# Reading a polar strand surface with a nanobody

Beta-strand surfaces are awkward places to bind. This one offers few greasy footholds, and between them lie charged side chains, amides and exposed backbone. A binder must cover the small nonpolar patches while giving the polar groups suitable partners.

The target was an autotransporter outer membrane beta-barrel domain-containing protein from Escherichia, and the binder was a nanobody. Both chains are numbered sequentially from the first residue shown.

Target sequence: NDSLGTGTVNTAGTLILGNAGAPVMLASSQVNITENGTLSGYGGVAGNVTNSGTLDLRADAPGNVLTVGGNYTGNNGTLLMNTVLGDDSSVTDKLVIKGDASGQTRVAVTNAGGTGAQTLNGIELIHVDGNADSAEFVQAGRIAAGAYDYRLGRGQGSNSGNWYLTSGKNTPDPEPTPTPDPGSKPEPAPGAYDNDLRPQA

Starting nanobody: EVKLVESGGGLVQPGGSLRLSCAASGSISSLLFIGWYRQTPGKQRDLVADISNNGSTLYGDSVKGRFTISRDNTKNTVYLQMNSLKPEDTAVYYCYGRKTSDVEYWGQGTQVTVSS

Folding the sequences together gives this model.
Amino acid sequence: NDSLGTGTVNTAGTLILGNAGAPVMLASSQVNITENGTLSGYGGVAGNVTNSGTLDLRADAPGNVLTVGGNYTGNNGTLLMNTVLGDDSSVTDKLVIKGDASGQTRVAVTNAGGTGAQTLNGIELIHVDGNADSAEFVQAGRIAAGAYDYRLGRGQGSNSGNWYLTSGKNTPDPEPTPTPDPGSKPEPAPGAYDNDLRPQA
Amino acid sequence: EVKLVESGGGLVQPGGSLRLSCAASGSISSLLFIGWYRQTPGKQRDLVADISNNGSTLYGDSVKGRFTISRDNTKNTVYLQMNSLKPEDTAVYYCYGRKTSDVEYWGQGTQVTVSS
């Protein structure tokens, strides 16, 4: 189906929606971000999005909210976001999914000049109105500002279908070992962290 | 379980090149992304480069333009080509893979020293 507003759009390059003063809701029922494609800009997609490439929310300034009116499916694509890293009230790019979320998405967050602070409930990056039980939004790289590291994770309780950045004080990673044990993964220092640098919630 | 083993580290003069390899005992196609971090003593590990299973790459700012990450799924191996090396690149380089939000793998590390 290739008709405008009801068809499938496959991005072969960069598709940019609107601009800061004139956001655009693309009327397509399905947008496939292909492996070499990028969807960016302001507004959103009325229908579904399948992300096999790059969904780039970074815009002229942090705080861009991009809306998927239908379902979001991560097909090993990447989500790029800017956040002014601070406490719960930090300005951040945000992905809003009105339907269900599924699949796996690599998420890279760039600090847009934040100085770091302790969060309480976290900075919401991804909001899913529907069911998100089968979705994974997986942090790429270290997210840090000042004395704080941030970890991307699901919320608690009624917010467990949404994703947040939560902060903790920086802790040094374990020192490199002088006698490597081939085939073993490095163990973190006892008590330093469980599987990430974030504090226990 | 995926086990990651690095090789290719060593001593190199400034301006020189090295190629690091990361051989995996499990399929690297099962990982959402795989790549390299580096660490100097007393500091946190910083991202050098990673590559997703669909080929998308991310680089740390200090290495962009000088380092190139690539993968060979038939050899189950990820490579880091490091060109125009500087003394500041001296570190232990770790191969790193992420399967899910809660499952990650680290190699043992390989030392890279850039010194005359």

In the starting model, the target's R106 lay at the centre of the site. The binder's D50 formed a salt bridge with it, while F33 and L58 packed against it. CDR3 ran beside target residues Q104, E136 and V138, and framework residues Q44 and D46 engaged the target's R142. Every structure and every outcome below was computed, not measured, so real binding could turn out differently.

Each step began from the best design so far. Try to guess each result before reading on.

## S101Y

The first substitution was in CDR3. S101 held the target's E136 twice, through a backbone hydrogen bond and through its side chain. Y101 ranked far worse, so the start remained the best design so far. The model gave no trustworthy placement for the variant, so its contacts can't be read. Tyrosine is much bulkier than serine and may not have fitted there.

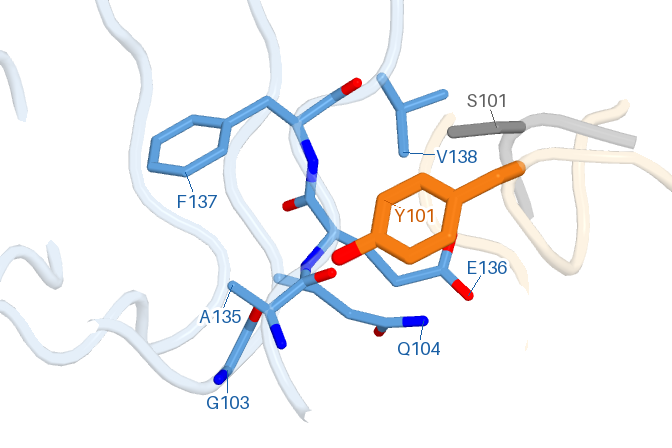
Close-up of S101Y, with the old side chain in gray, the new one in orange and target residues in blue, including Q104, E136 and V138. Here and below, any dashes link polar atoms that lie close in one sampled model; only those that persist from model to model count as bonds in the text.

## K99Y with S101D

Two CDR3 substitutions came together here. K99 made a backbone hydrogen bond to the target's Q104, and S101 made its paired bonds to E136. The predicted effect was strongly negative, and neither change was kept. Again no dependable pose emerged. Placing an acid beside the acidic E136 may have caused repulsion, but the two substitutions can't be separated.

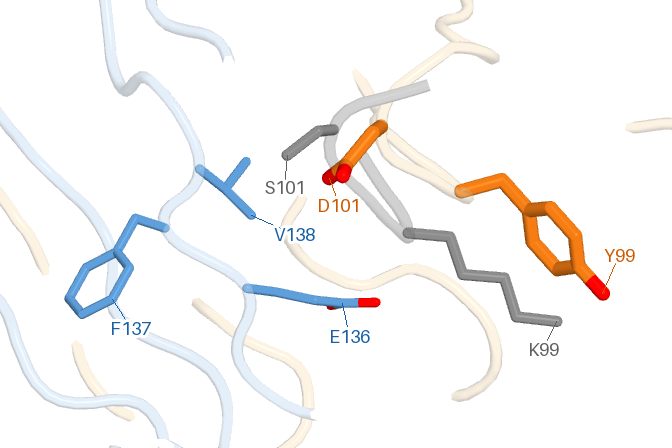
Close-up of K99Y and S101D beside target residues E136, F137 and V138.

## T100S

Between those two positions sat T100, close to the target's Q104, E136 and V138 but making little real contact with them. Serine keeps the hydroxyl and drops a methyl group. S100 ranked far better and became the best design so far. It stayed just as loosely placed itself; the new contact was next door, where the R98 side chain now hydrogen-bonded to the backbone of Q139. The smaller residue may have eased that arrangement, though one added bond hardly explains so large a gain.

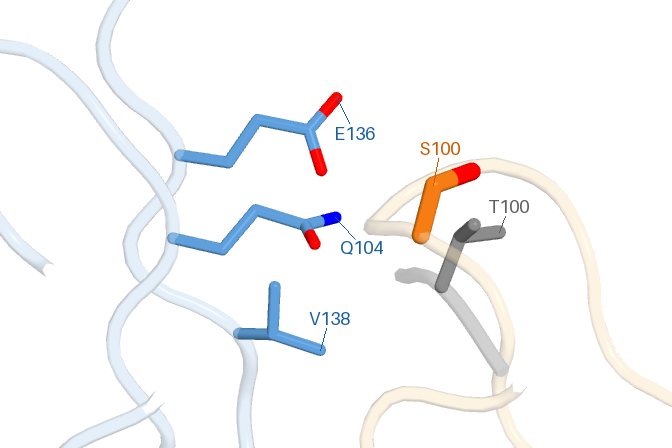
Close-up of T100S near target residues Q104, E136 and V138.

## R98H

R98, also in CDR3, packed on the target's V138 and hydrogen-bonded through its side chain to the backbone of Q139. Histidine took its place. Predicted binding was far weaker, and R98 stayed. With no reliable pose for the variant, the reason is an inference: histidine is shorter and may not have covered both contacts.

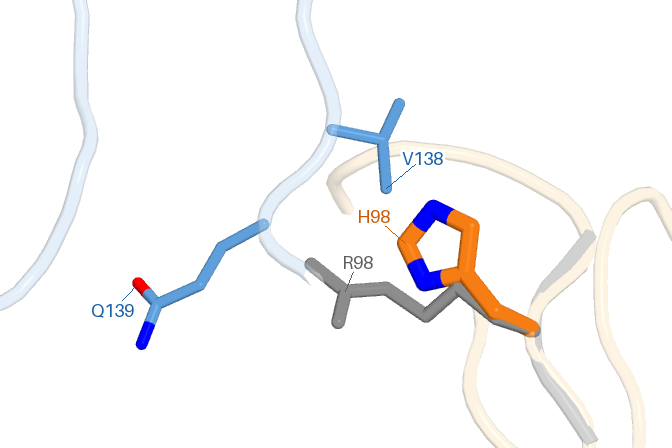
Close-up of R98H, laid onto the earlier design's pose, with target residues V138 and Q139.

## F33V

In CDR1, F33 packed its ring on the target's R106, V138 and A140. Valine is also nonpolar, but smaller and without a ring. V33 ranked far worse and was dropped. The model could not settle on a pose. Valine probably offered too little surface to replace the aromatic ring.

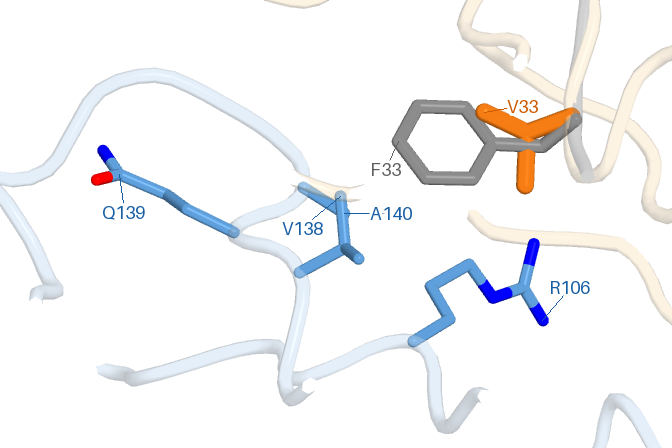
Close-up of F33V, laid onto the earlier design's pose, with target residues R106, V138, Q139 and A140.

## F33T

The same phenylalanine, with the same three contacts, was next replaced by threonine, which is small and partly polar. This too ranked far worse, leaving the best design so far unchanged. Here a pose could be read, and it had shifted. T33 only skirted N76 and R106, L32 no longer packed on V138, and D46 lost its salt bridge with R142. A few new contacts appeared, including a backbone hydrogen bond from L32 to N76. Losing the ring's nonpolar surface probably cost more than they returned.

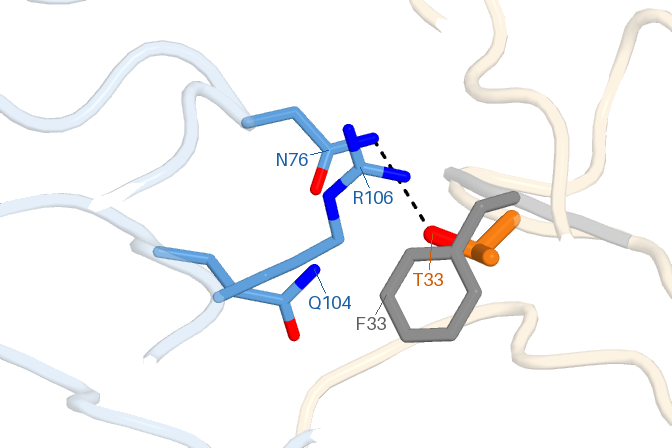
Close-up of F33T, with the old binder laid onto the new pose, and target residues N76, Q104 and R106.

## L58D

L58, in CDR2, packed on the target's R106. Aspartate swapped that greasy contact for a negative charge near a positive one. The predicted effect was strongly negative, so leucine was retained. No confident arrangement was available to inspect. Opposite charge alone apparently didn't make up for the lost nonpolar surface, perhaps because D50 already paired with R106.

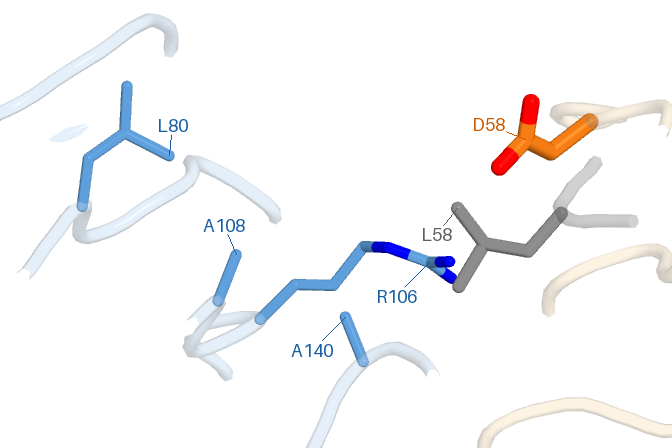
Close-up of L58D with target residues L80, R106, A108 and A140.

## D50N

D50 was that partner, a CDR2 acid in a salt bridge with the target's R106. Asparagine has nearly the same shape but no charge. N50 ranked far worse, and D50 was kept. The variant's pose was too uncertain to interpret. Since size barely changed, the missing negative charge is the likeliest cause.

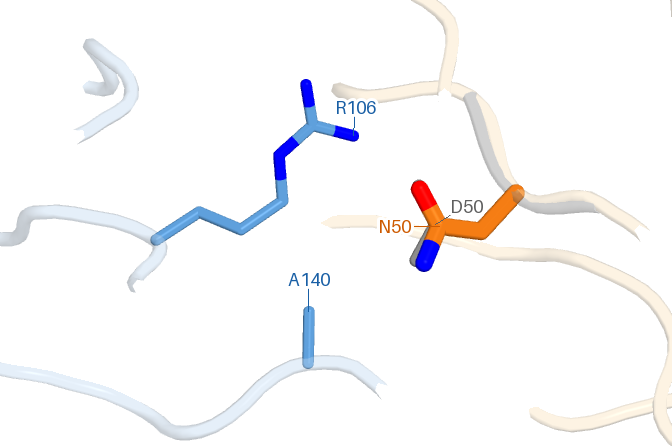
Close-up of D50N, laid onto the earlier design's pose, with target residues R106 and A140.

## T57F with R98Q

This step paired a CDR2 substitution with one in CDR3. T57 came near the target's R106 without firm contact, while R98 packed on V138 and bonded to the backbone of Q139. Together the changes made predicted binding far weaker, and neither was carried forward. No usable pose resulted. Glutamine is shorter than arginine and uncharged, which may have hurt, but F57 could equally have contributed.

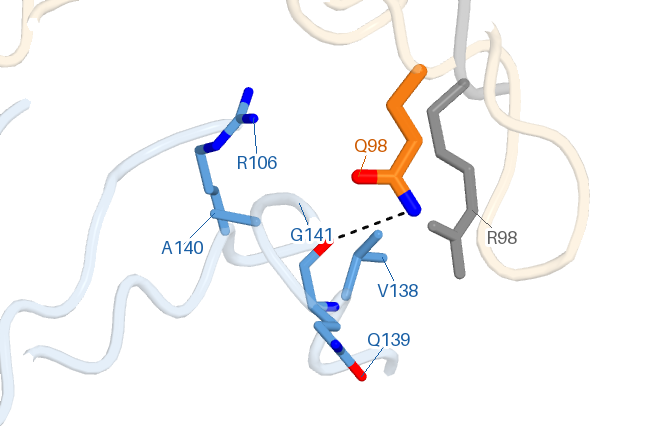
Close-up of R98Q with target residues R106, V138, Q139, A140 and G141.

## N53T with T57I

Both substitutions were in CDR2. N53 packed on the target's N76, and T57 hovered near R106. The pair ranked better, and both were carried into the best design so far. T53 still packed on N76, and I57 stayed at the edge of R106. The pose shifted slightly in its contacts: L32 gained packing on R106, while V92 let go of P176. The L32 contact may have helped, but these changes don't clearly explain the gain or show which substitution mattered.

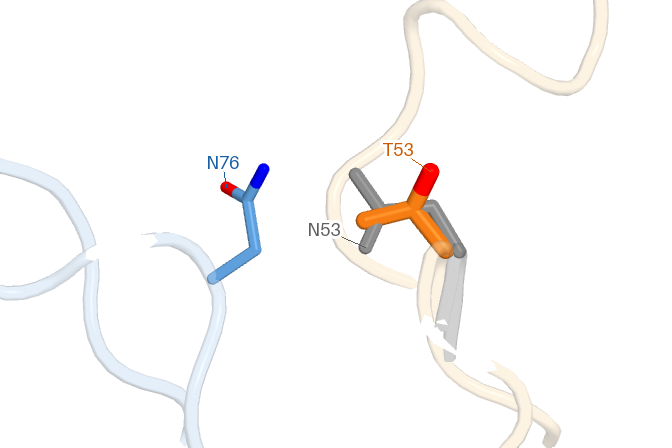
Close-up of N53T, with the old binder laid onto the new pose, and target residue N76.

## I51P with S100P

Proline entered two loops at once. In CDR2, I51 was close to the target's R106; in CDR3, S100 was close to Q104, E136 and V138. Neither made firm contact. The double variant ranked far worse, so I51 and S100 stayed. Its pose could not be trusted. Proline's rigid ring may have disturbed the loops' shape, though which loop suffered is unknown.

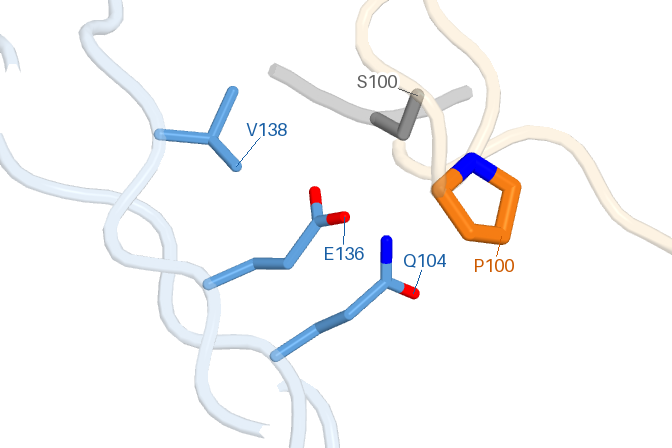
Close-up of S100P, laid onto the earlier design's pose, with target residues Q104, E136 and V138.

## F33Y

F33 came up again, still packed on the target's R106, V138 and A140. Tyrosine keeps the aromatic ring and adds one hydroxyl. Even so, predicted binding was far weaker, and phenylalanine stayed. The model offered no firm pose. The added polar group may have sat poorly in a mainly nonpolar contact.

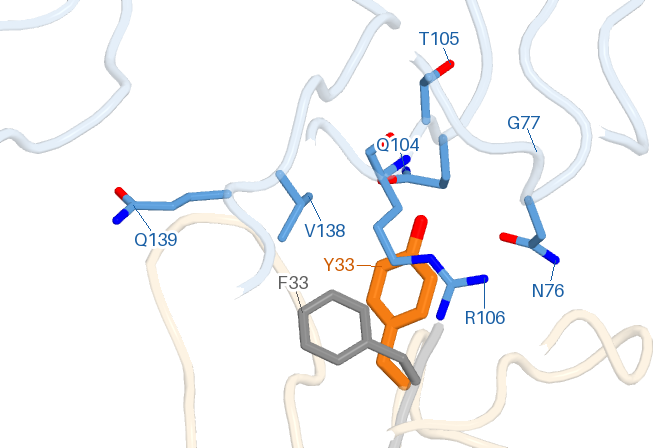
Close-up of F33Y with target residues including N76, Q104, R106 and V138.

## S101P

S101 still held the target's E136 through both its backbone and its side chain when proline replaced it. P101 ranked far worse and was not kept. This time the pose was readable: proline packed on E136 and V138, but both hydrogen bonds were gone. The pose also shifted, costing L32 its packing on N76 and R106, and D46 its salt bridge with R142. Proline has no hydroxyl, and its packing probably didn't repay the lost polar contacts.

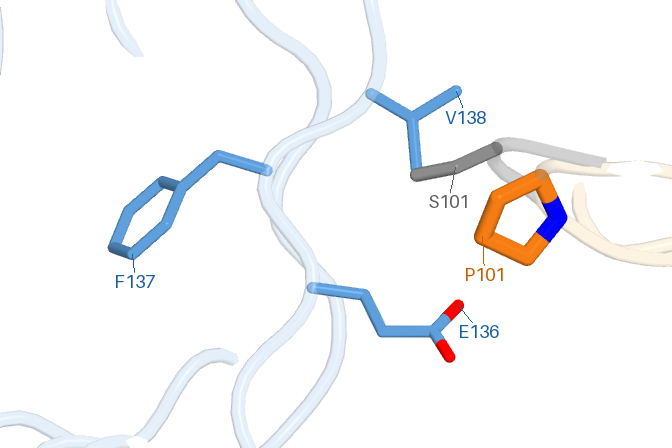
Close-up of S101P with target residues E136, F137 and V138.

## S52N with S101R

The binder's S52, in CDR2, lay near the target's R106 without firm contact, and S101 kept its two bonds to E136. The pair ranked far worse, and the best design so far stood. N52 did gain a side-chain hydrogen bond to the backbone of N76 and packed on R106. R101, however, lost both bonds to E136 and came close to the target's R154, a like charge. L32 also lost its packing on N76, R106 and V138. Repulsion near R154 may have contributed, but the joint result can't be divided.

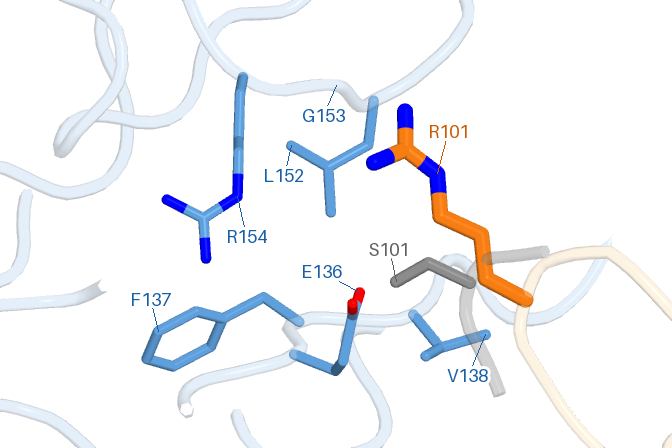
Close-up of S101R with target residues including E136, V138 and R154.

## L32M with S52V

L32, in CDR1, packed on the target's N76, Q104, R106 and V138, while the binder's S52 lay close to R106. Methionine and valine replaced them. The predicted effect was strongly negative, and neither was adopted. V52 packed on R106, but M32 kept only Q104 and V138. F33 lost A140, and R98 lost its bond to the backbone of Q139. Those losses probably outweighed valine's gain, though the blame can't be assigned to either substitution.

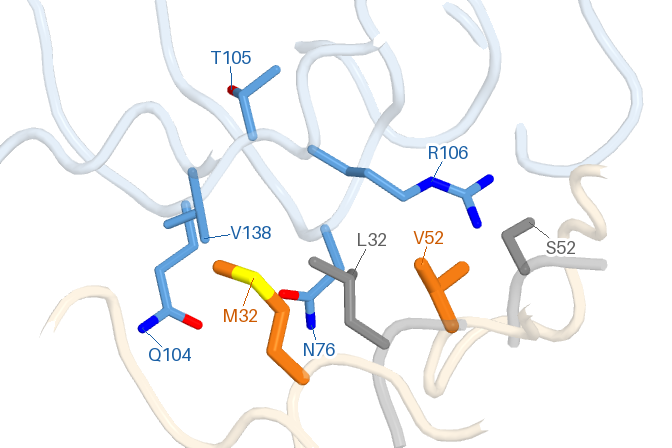
Close-up of L32M and S52V with target residues N76, Q104, T105, R106 and V138.

## S56Q

S56, in CDR2, bonded to the target's R106 through both its backbone and its side chain. Glutamine is longer and ends in an amide. Q56 ranked better and became the best design so far. Its backbone bond to R106 remained, while its side chain now bonded to T78 and to the backbone of E35 and the target's S52, and packed on G53. The pose shifted, and Y37 lost its packing on G141. Glutamine's longer polar side chain probably helped by reaching more partners.

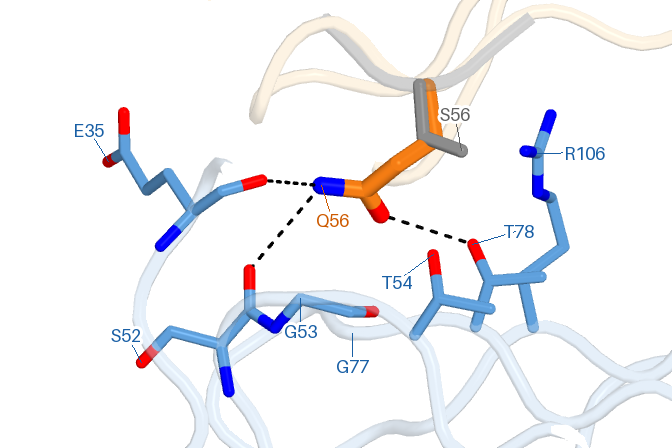
Close-up of S56Q with target residues including E35, S52, G53, T78 and R106.

## The best design overall

The overall best was this last design, carrying N53T, S56Q, T57I and T100S. It ranked far better than the start, and its interface was modelled with confidence.

Final nanobody: EVKLVESGGGLVQPGGSLRLSCAASGSISSLLFIGWYRQTPGKQRDLVADISTNGQILYGDSVKGRFTISRDNTKNTVYLQMNSLKPEDTAVYYCYGRKSSDVEYWGQGTQVTVSS

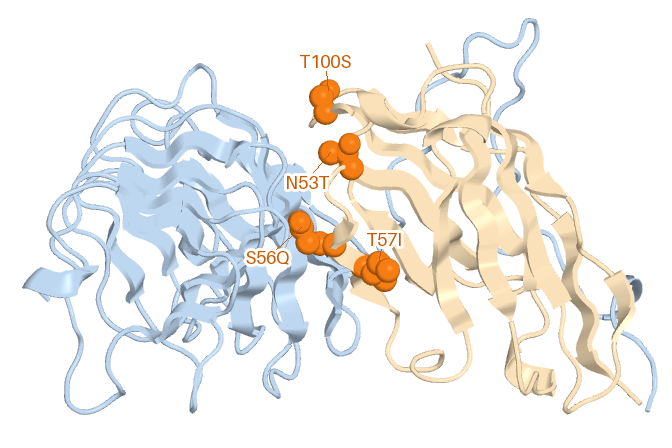
The whole final complex, with the target in pale blue, the binder in pale orange and the side chains that differ from the start as orange spheres.

## What this target wants from a binder

The predictions favored a nonpolar aromatic at position 33: valine, threonine and tyrosine all ranked far worse than phenylalanine. Around the target's R106, they favored an acid at 50 and leucine rather than aspartate at 58. One well-placed charge was useful; swapping nonpolar surface for another was not.

In CDR3, serine was favored at 101, where tyrosine and proline failed alone, and aspartate and arginine failed in company. Arginine was favored at 98 over histidine, and probably over glutamine. Position 100 preferred serine to threonine, and proline there is a doubtful choice.

In CDR2, a long amide at 56 suited the target's polar loop. Threonine at 53 and isoleucine at 57 helped as a pair, with their separate worth unknown. Leucine at 32 looks worth keeping, although methionine was tried only alongside another change. The framework contacts from Q44 and D46 to R142 were never tested directly.

Overall, the predictions favor matching each patch in kind, and avoiding added bulk, misplaced charge or proline where CDR3 meets E136.